The starting design is an antibody Fv modelled against a head decoration protein from Micrococcales. It rests on a surface of loops and short helices, with the heavy variable domain (VH) making most of the contact and the light domain (VL) touching one edge. All structures and binding effects described here come from computation, not from measurement.

Target: MGIAVHKTEYQGASDPSWLGTAHGTDAAGSATLDVAKFTAATQFPLGFVRGGTPVAKITATGLYGPYTPADTTTGLGTLAGFVLWDVPVATGATREPFALYDHGKVVTARLPIAVDADGRAAVATRIQFV

Starting design: VH: EVQLVESGGGLVQPGGSLRLSCAASGFTFSDSLMHWVRQAPGKGLEWVAYIYPYTGYTYYADSVKGRFTISADTSKNTAYLQMNSLRAEDTAVYYCARNPDPIPDSYYPDFYFAYWGQGTLVTVSS VL: DIQMTQSPSSLSASVGDRVTITCRASQSVDRWLAWYQQKPGKAPKLLIYSATSLQSGVPSRFSGSRSGTDFTLTISSLQPEDFATYYCQQSHSFPLTFGQGTKVEIK

The two are predicted to dock like this:
Amino acid sequence: MGIAVHKTEYQGASDPSWLGTAHGTDAAGSATLDVAKFTAATQFPLGFVRGGTPVAKITATGLYGPYTPADTTTGLGTLAGFVLWDVPVATGATREPFALYDHGKVVTARLPIAVDADGRAAVATRIQFV
Amino acid sequence: EVQLVESGGGLVQPGGSLRLSCAASGFTFSDSLMHWVRQAPGKGLEWVAYIYPYTGYTYYADSVKGRFTISADTSKNTAYLQMNSLRAEDTAVYYCARNPDPIPDSYYPDFYFAYWGQGTLVTVSS
Amino acid sequence: DIQMTQSPSSLSASVGDRVTITCRASQSVDRWLAWYQQKPGKAPKLLIYSATSLQSGVPSRFSGSRSGTDFTLTISSLQPEDFATYYCQQSHSFPLTFGQGTKVEIK
Repeated sequence: MGIAVHKTEYQGASDPSWLGTAHGTDAAGSATLDVAKFTAATQFPLGFVRGGTPVAKITATGLYGPYTPADTTTGLGTLAGFVLWDVPVATGATREPFALYDHGKVVTARLPIAVDADGRAAVATRIQFV
Repeated sequence: EVQLVESGGGLVQPGGSLRLSCAASGFTFSDSLMHWVRQAPGKGLEWVAYIYPYTGYTYYADSVKGRFTISADTSKNTAYLQMNSLRAEDTAVYYCARNPDPIPDSYYPDFYFAYWGQGTLVTVSS
Repeated sequence: DIQMTQSPSSLSASVGDRVTITCRASQSVDRWLAWYQQKPGKAPKLLIYSATSLQSGVPSRFSGSRSGTDFTLTISSLQPEDFATYYCQQSHSFPLTFGQGTKVEIK
């Protein structure tokens, strides 16, 4: 079980409204976030990385960081997929396991962070954006 | 009406400890981010730490990390700042502050301080 | 850490004057900048958030603007109650950081 779901003034943890289908949730692979590549103030200020967060694979380490369209050097500029479930971030942790959503359907308007046309194109053979 | 009331300030020797309290009312405490911000005499403002009481997530400024602990008791609507290994440079008025009310359907909080307490003075001196 | 540099450090002005205070971020903070007013012995009071948005209950003579990493607080016609110290604060990245302050004094 991931982070406990609660109702809050912010959209809640494990909100699946960005998922367009159950397809790909059963096939989601385990992967590891490089938490040091995330910015706490903008990306996990409540203590978790939200489901639906776009991620990219860091070429040098194979770990996953935040999709960063302007990055041309580390691999973070090429969308790989999405965090499937909210990922709790322990105080001081540099790595956290997560479920990678890299095949399926995504409701674009419900994403917590918008993905640009280049990002959508990078995964278009495996993720349908609706 | 949002109210934040600090207490627990006082005179303490270097190396000592002190616990500040911020009693809160007029809002849903567990779903608000609570901060400590300090101001040394005649100086500017310095952010210290915050807590999100619902998850217990905390973040600290480097200047206090390892010495200060922010915590919350949702049953008492109170945030705390436990200050250990105090130094002369920790002398300041300590304010508790709160983020603004969240916008409906927002995913993330805004980090500006819409609400402030009156402050409590901590003096660290021999 | 993102440093916020305010200018001037202090200024003297008369009631009715137009006053501008500048805050420069050491790197991009997008629009995530706030302005506060602080009177001696009092907690800061929020004036402007998101660079340009006026907080509820704040007089319309206060305004904020942004050009890149340069931010400006303007008081269009200074009133007696506006003599105070003003701080900017960025909220793009932790640690949250404030400018060093600008003291506005009566001439």

Numbering runs sequentially along each chain, not by an antibody scheme. Binder residues carry VH or VL, and all others belong to the target.

The target loop from F44 to R50 is the centre of the site. In CDR-H2, VH Y50 and VH T55 hydrogen-bond to its backbone, while VH Y52 and VH Y57 lie against L46. In CDR-H3, VH Y108, VH P109 and VH F111 gather around P45, and VH Y107 reaches R50 and P112. On the flanks, VH D31 meets T8 and E9, and VL F94 covers A40 and A41.

## Candidate 1

With VH L33→P/VH Y57→V/VL H92→Y, the binder is predicted to be far tighter than the starting design. This candidate becomes the reference, the best design so far, on which later mutations are made.

VH L33 lies against Y10 and L46, whereas the proline only grazes L46. VH V57 gives up the tyrosine's contact with F44 but keeps L46 and G47, and VL Y92 is as peripheral as the histidine it replaces. The binder shifts, however, and VH D31 gains contact with Y10 and hydrogen bonds to the backbone of Y10 and Q11. Smaller side chains may let it settle more favorably, though no single mutation can take the credit.

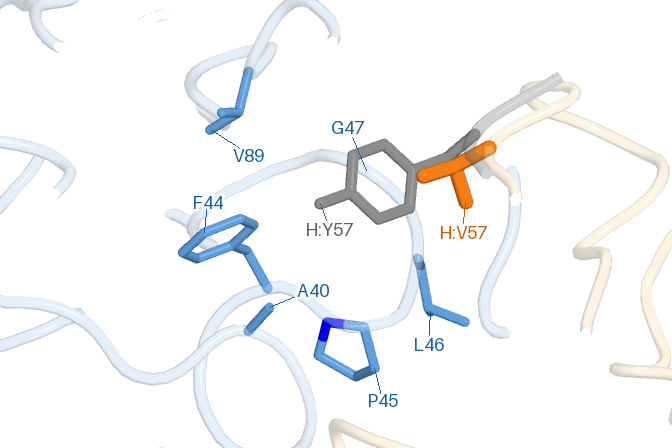
VH Y57→V near F44, L46 and G47, with the old side chain gray, the new one orange and target residues blue. Only one of the repeated predictions is pictured each time, with dashes for its possible hydrogen bonds; the text follows the consensus of the predictions, so the two can differ.

## Candidate 2

Here is what VL S91→D does: it sharply lowers predicted affinity, so the reference stands.

The serine only brushes A41 and T42, yet with aspartate the binder has no reliable placement. A charge may be costly in this spot, where it could lose water without finding a partner, but the contacts alone do not explain so large a loss.

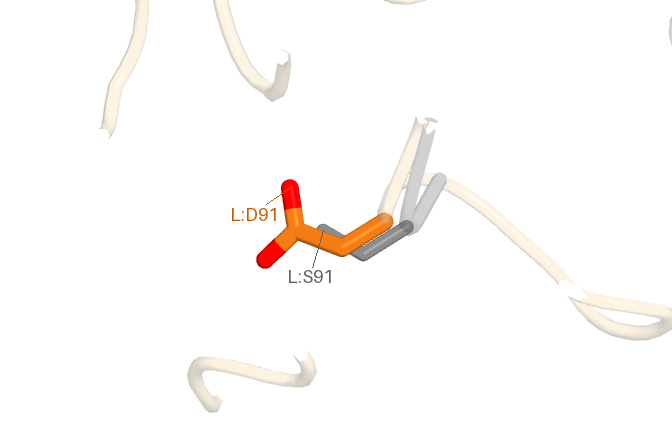
VL S91→D laid onto the reference pose, with no target residue close enough to draw.

## Candidate 3

Introduced together, VH Y54→A/VH Y107→G/VH F111→R/VL Y92→H give a computed affinity that is severely compromised. None is kept.

In the reference, VH Y54 touches Q11 and VH F111 covers P45. VH Y107 lies against R50 and P112 and hydrogen-bonds to R50 and the R110 backbone, while VL Y92 contributes little contact. The candidate yields no trustworthy pose. Stripping aromatic surface and putting a charge beside nonpolar P45 are both plausible causes.

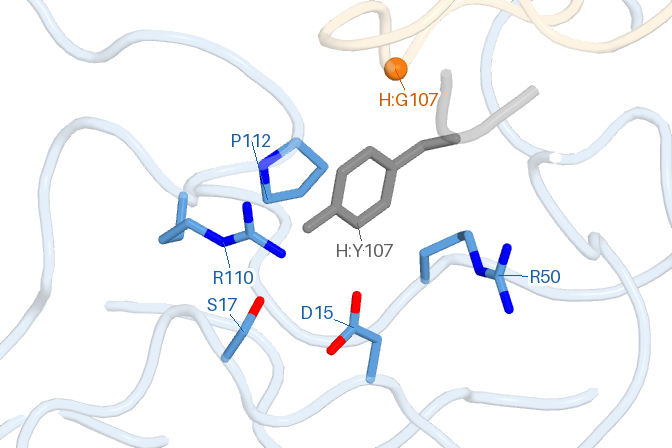
VH Y107→G laid onto the reference pose, near R50, R110 and P112.

## Candidate 4

The binder is modified through VH F111→L, and its predicted affinity rises. This is the new reference.

The phenylalanine rests on P45, and the leucine rests on A41 instead. VH Y50 now packs against P45 and VH S30 gains a hydrogen bond to Q11, although VH D105 loses a salt bridge with R110. Leucine stays hydrophobic while taking less room, which may help its neighbors fit.

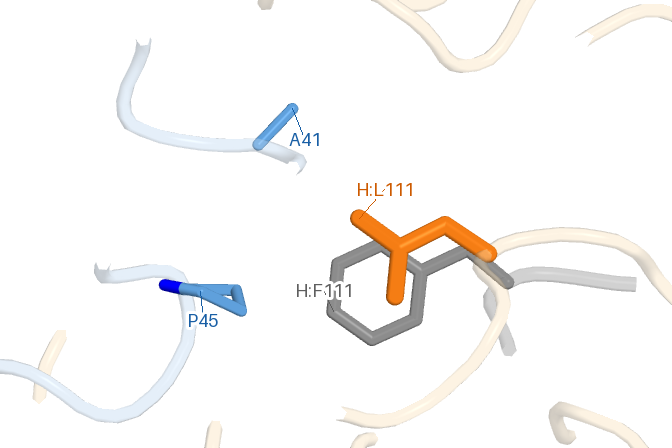
VH F111→L beside A41 and P45.

## Candidate 5

If VL F94→L were made, binding would be expected to suffer greatly. The reference keeps its phenylalanine.

The ring covers A40 and A41, and with leucine no dependable pose emerges. Alanines present a shallow surface that a broad ring probably covers better than a branched chain does. Note that the same substitution helps at VH 111: its value depends on the surface it faces.

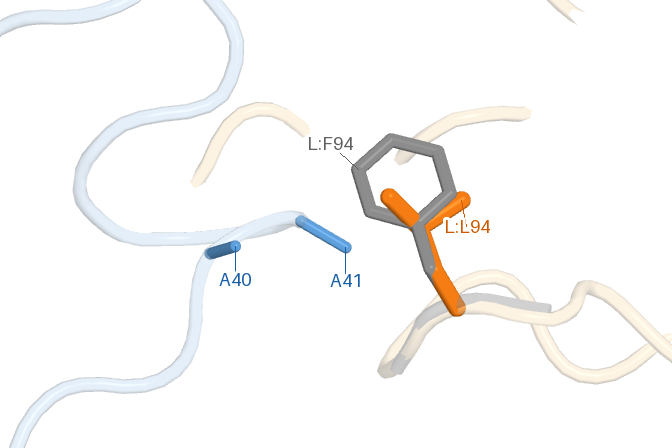
VL F94→L laid onto the reference pose, beside A40 and A41.

## Candidate 6

With VH T58→K/VH Y108→Q/VH D110→E, the binder is predicted to be on par with the reference, which stays in place.

VH Y108 contacts Q43, P45, L46 and R50 and hydrogen-bonds to the backbone of Q43 and R50. The glutamine here keeps only P45, and VH D105 also loses a backbone hydrogen bond with K7. VH 58 has no lasting target contact either way, and VH 110 loses a faint touch on Y10. The contacts do not show why these losses cost so little.

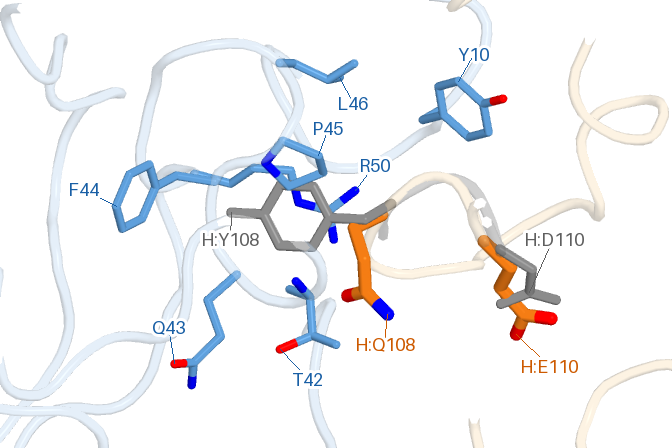
VH Y108→Q/VH D110→E with Y10, Q43, P45, L46 and R50.

## Candidate 7

Here is the effect of VH D31→L/VH Y107→I/VL F94→K: modelled affinity drops steeply, and the mutations are discarded.

The candidate cannot be placed with confidence, so only the old contacts offer clues. VH D31 sits near the like-charged E9, but it also hydrogen-bonds to the backbone of Y10 and Q11, which a leucine side chain cannot do. The other mutations take one ring off R50 and P112 and replace another with a charge beside A40 and A41. Any of these could be responsible.

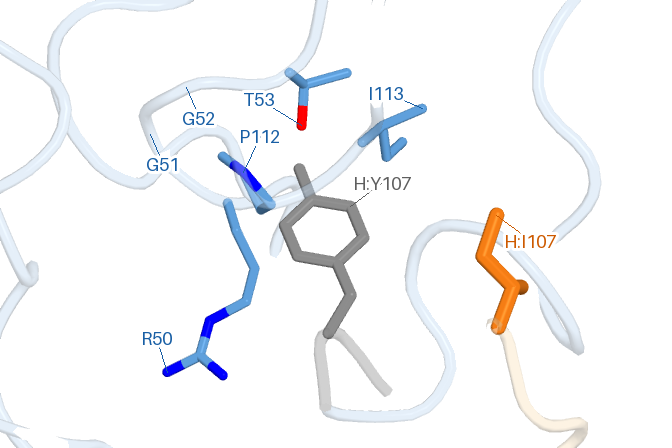
VH Y107→I laid onto the reference pose, near R50, T53, P112 and I113.

## Candidate 8

Introduced into the binder, VH Y52→I/VH Y107→W/VH Y108→H/VL S93→K give a much poorer predicted affinity. The reference is unchanged.

The lost tyrosines all touch the central loop: VH Y52 at L46, VH Y107 at R50, and VH Y108 around P45. VL S93 only skims T39 and A41. No convincing pose remains, which suggests that keeping rings at VH 107 and VH 108 is not enough, although the four effects cannot be separated.

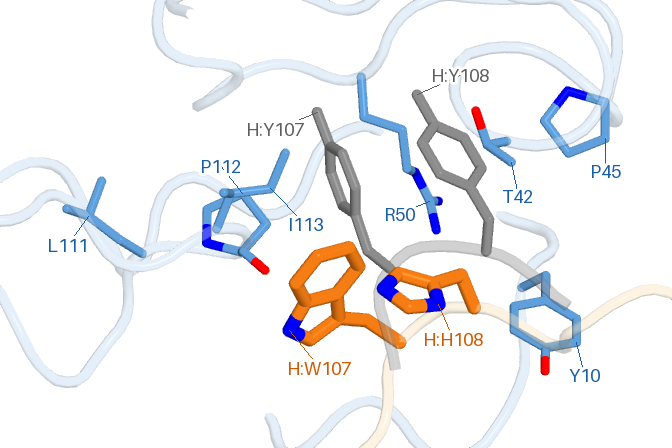
VH Y107→W/VH Y108→H laid onto the reference pose, near T42, P45, R50 and P112.

## Candidate 9

This time the change is VH D110→E alone, and computed affinity holds steady. The reference retains aspartate.

The aspartate just reaches Y10, and the glutamate makes no consistent contact. Lengthening a side chain while preserving its charge appears to matter little at the margin of the interface.

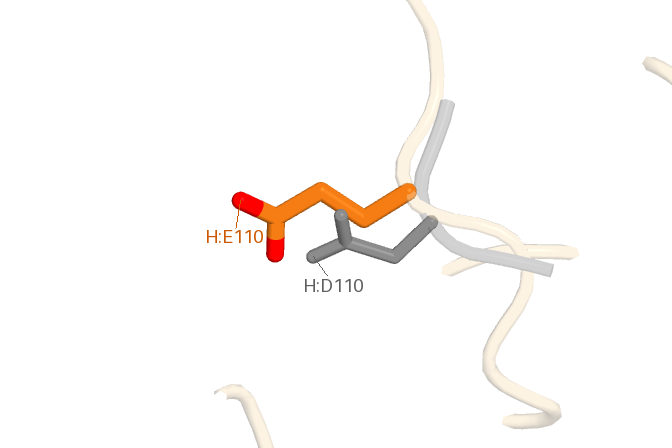
VH D110→E, with no target residue close enough to draw.

## Candidate 10

If VH Y112→N were made, binding would be expected to stay about the same. The reference again stands.

Neither residue engages the target steadily, which probably explains why the ring is dispensable. Belonging to CDR-H3 does not by itself put a residue in the interface.

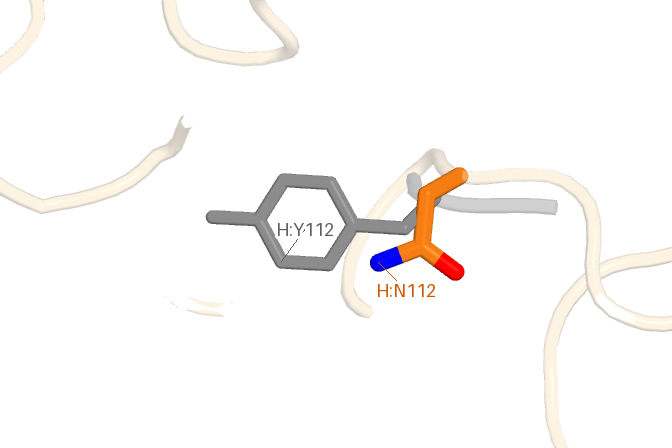
VH Y112→N, with no target residue near enough to show.

## Candidate 11

With VH D105→S/VH Y107→G/VH Y108→T/VL Y92→S, the binder is predicted to be far looser than the reference and is set aside.

The pose shifts. VH P104, VH S105 and VH G107 make backbone hydrogen bonds to R50, and VH G107 also bonds to the P112 backbone. But the ring against R50 and P112 is gone, and VH T108 touches only T42 in place of the tyrosine's broad hold on the loop. VL 92 eases off T39, and VH contacts with K7, E9 and Q11 are lost. New backbone bonds apparently do not repay the lost packing.

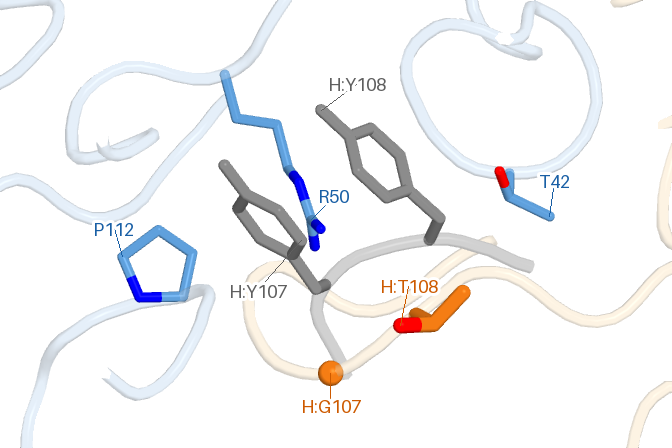
VH Y107→G/VH Y108→T near T42, R50 and P112, with the old binder laid onto the new pose.

## Candidate 12

Here is what VH Y107→R/VL S91→T/VL Y92→G does: it greatly reduces predicted affinity. Nothing is carried forward.

The candidate has no reliable pose. Arginine would put a positive charge where VH Y107 lies against R50, so repulsion is one possibility. Threonine also adds bulk where VL S91 brushes A41 and T42, and glycine removes the side chain with which VL Y92 rests on T39.

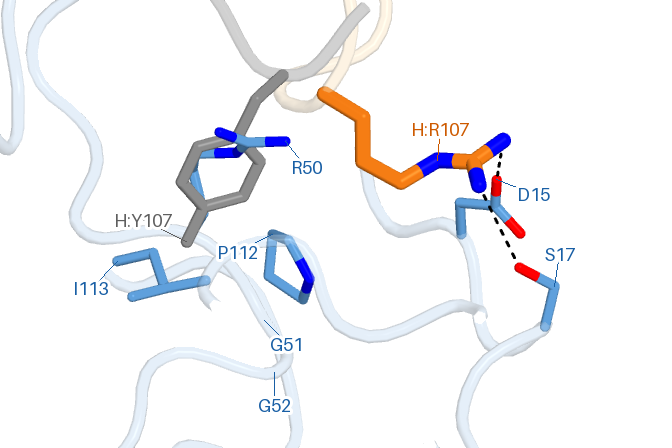
VH Y107→R near D15, R50, P112 and I113.

## Candidate 13

Made together, VH T28→S/VH D31→K/VH Y52→N/VH L111→F leave modelled affinity much weaker, so the reference remains.

VH T28 only grazes E9 and Q11. Lysine at VH 31 might seem a good partner for E9, but it cannot accept hydrogen bonds from the target backbone as aspartate can. Asparagine at VH 52 removes the ring from L46, and phenylalanine at VH 111 reverses a favorable mutation beside A41. Without a credible pose, the loss cannot be apportioned.

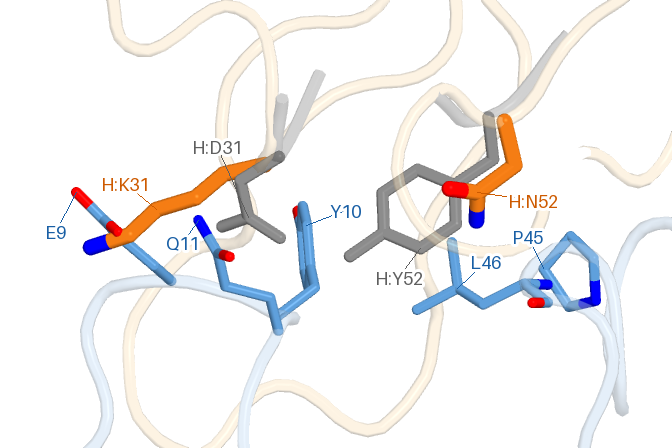
VH D31→K/VH Y52→N laid onto the reference pose, near E9, Y10, Q11 and L46.

## Candidate 14

The binder is altered through VH D31→L/VH Y50→R/VH D105→E, and its computed affinity falls a long way. The candidate is dropped.

Its placement is again uncertain. Leucine forfeits the side-chain hydrogen bonding of VH D31, and arginine puts a charge where VH Y50 both packs against P45 and bonds to its backbone. These seem likelier causes than the conservative change at VH D105, whose bond to K7 uses only backbone atoms.

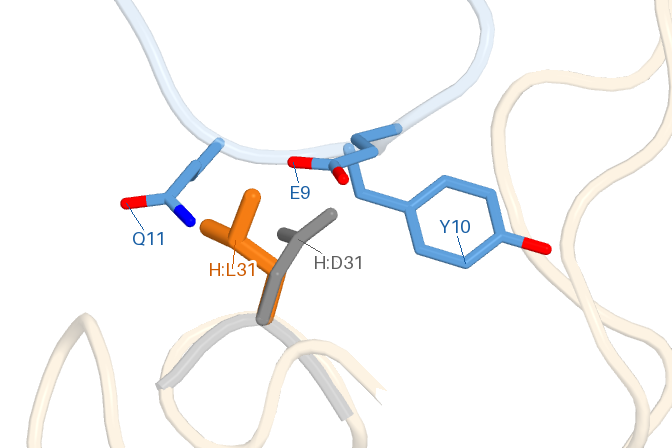
VH D31→L laid onto the reference pose, beside E9, Y10 and Q11.

## Candidate 15

If VH Y108→Q/VH D110→E/VH Y112→N/VL Y92→S were made, binding would be expected to improve. This candidate becomes the reference.

VH Q108 keeps the tyrosine's contacts with Q43, P45 and R50, trades L46 for T42, and hydrogen-bonds to the backbone of Q43 and F48. VH E110 and VH N112 have no steady contact, and VL S92 only skims T39, where the tyrosine packs. Elsewhere, VH T55 gains L46 and VH L111 gains P45, while VH D105 loses its bond to K7 and approaches the like-charged D15.

A flexible amide suits exposed loop backbone, but the same glutamine makes far less contact in candidate 6. With the VH 110 and VH 112 mutations each neutral alone, the gain may depend on the combination or on VL S92, which is never tested by itself.

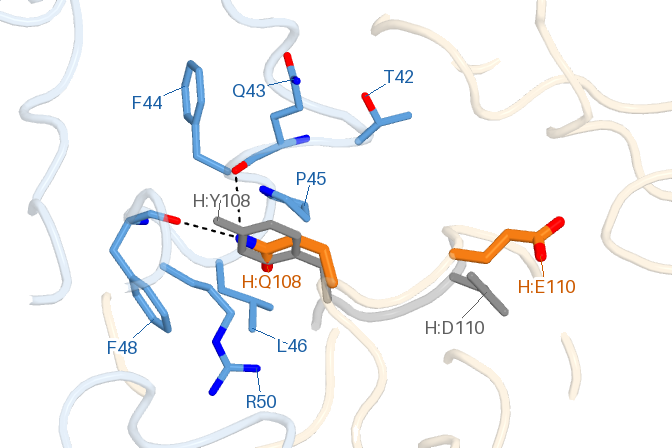
VH Y108→Q/VH D110→E with T42, Q43, P45, F48 and R50.

## What the target wants

Candidate 15 is the best design overall, with a confidently modelled interface and far better predicted binding than the start. It carries VH L33→P/VH Y57→V/VH Y108→Q/VH D110→E/VH F111→L/VH Y112→N/VL H92→S.

Final design: VH: EVQLVESGGGLVQPGGSLRLSCAASGFTFSDSPMHWVRQAPGKGLEWVAYIYPYTGVTYYADSVKGRFTISADTSKNTAYLQMNSLRAEDTAVYYCARNPDPIPDSYQPELNFAYWGQGTLVTVSS VL: DIQMTQSPSSLSASVGDRVTITCRASQSVDRWLAWYQQKPGKAPKLLIYSATSLQSGVPSRFSGSRSGTDFTLTISSLQPEDFATYYCQQSSSFPLTFGQGTKVEIK

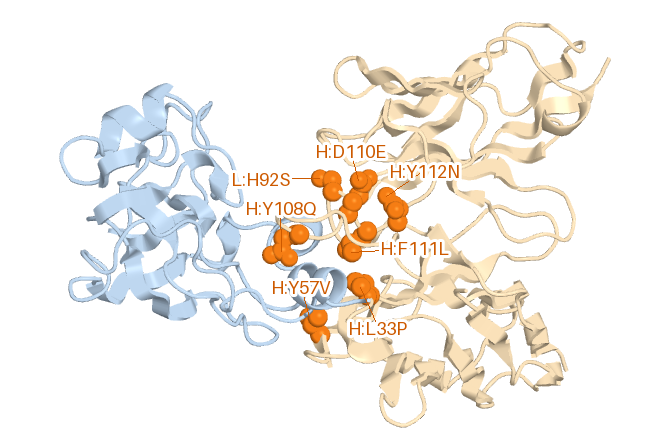
The final complex, with the target pale blue, the binder pale orange and side chains that differ from the start as orange spheres.

The predictions favor a binder that surrounds P45 and L46 with nonpolar surface while hydrogen-bonding to the nearby backbone. VH Y50, VH Y52, VH T55 and VH P109 do this work, along with tyrosine or, in a suitable context, glutamine at VH 108. More bulk is not always preferred: leucine beats phenylalanine at VH 111, and the smaller VH P33 and VH V57 belong to a strongly favored combination.

Around that centre, the favored designs keep a tyrosine at VH 107 against R50 and P112, a phenylalanine at VL 94 over A40 and A41, and an aspartate at VH 31 beside E9 and Y10. Every candidate that replaces one of these fares far worse, although only VL 94 is tested alone. VH 110 and VH 112 tolerate the substitutions tried.

The predictions argue against aspartate at VL 91 and against trading the rings at VH 107 and VL 94 for smaller side chains. Less certainly, because the evidence comes from combined mutations, they also disfavor positive charges facing P45, R50 or the A40–A41 patch.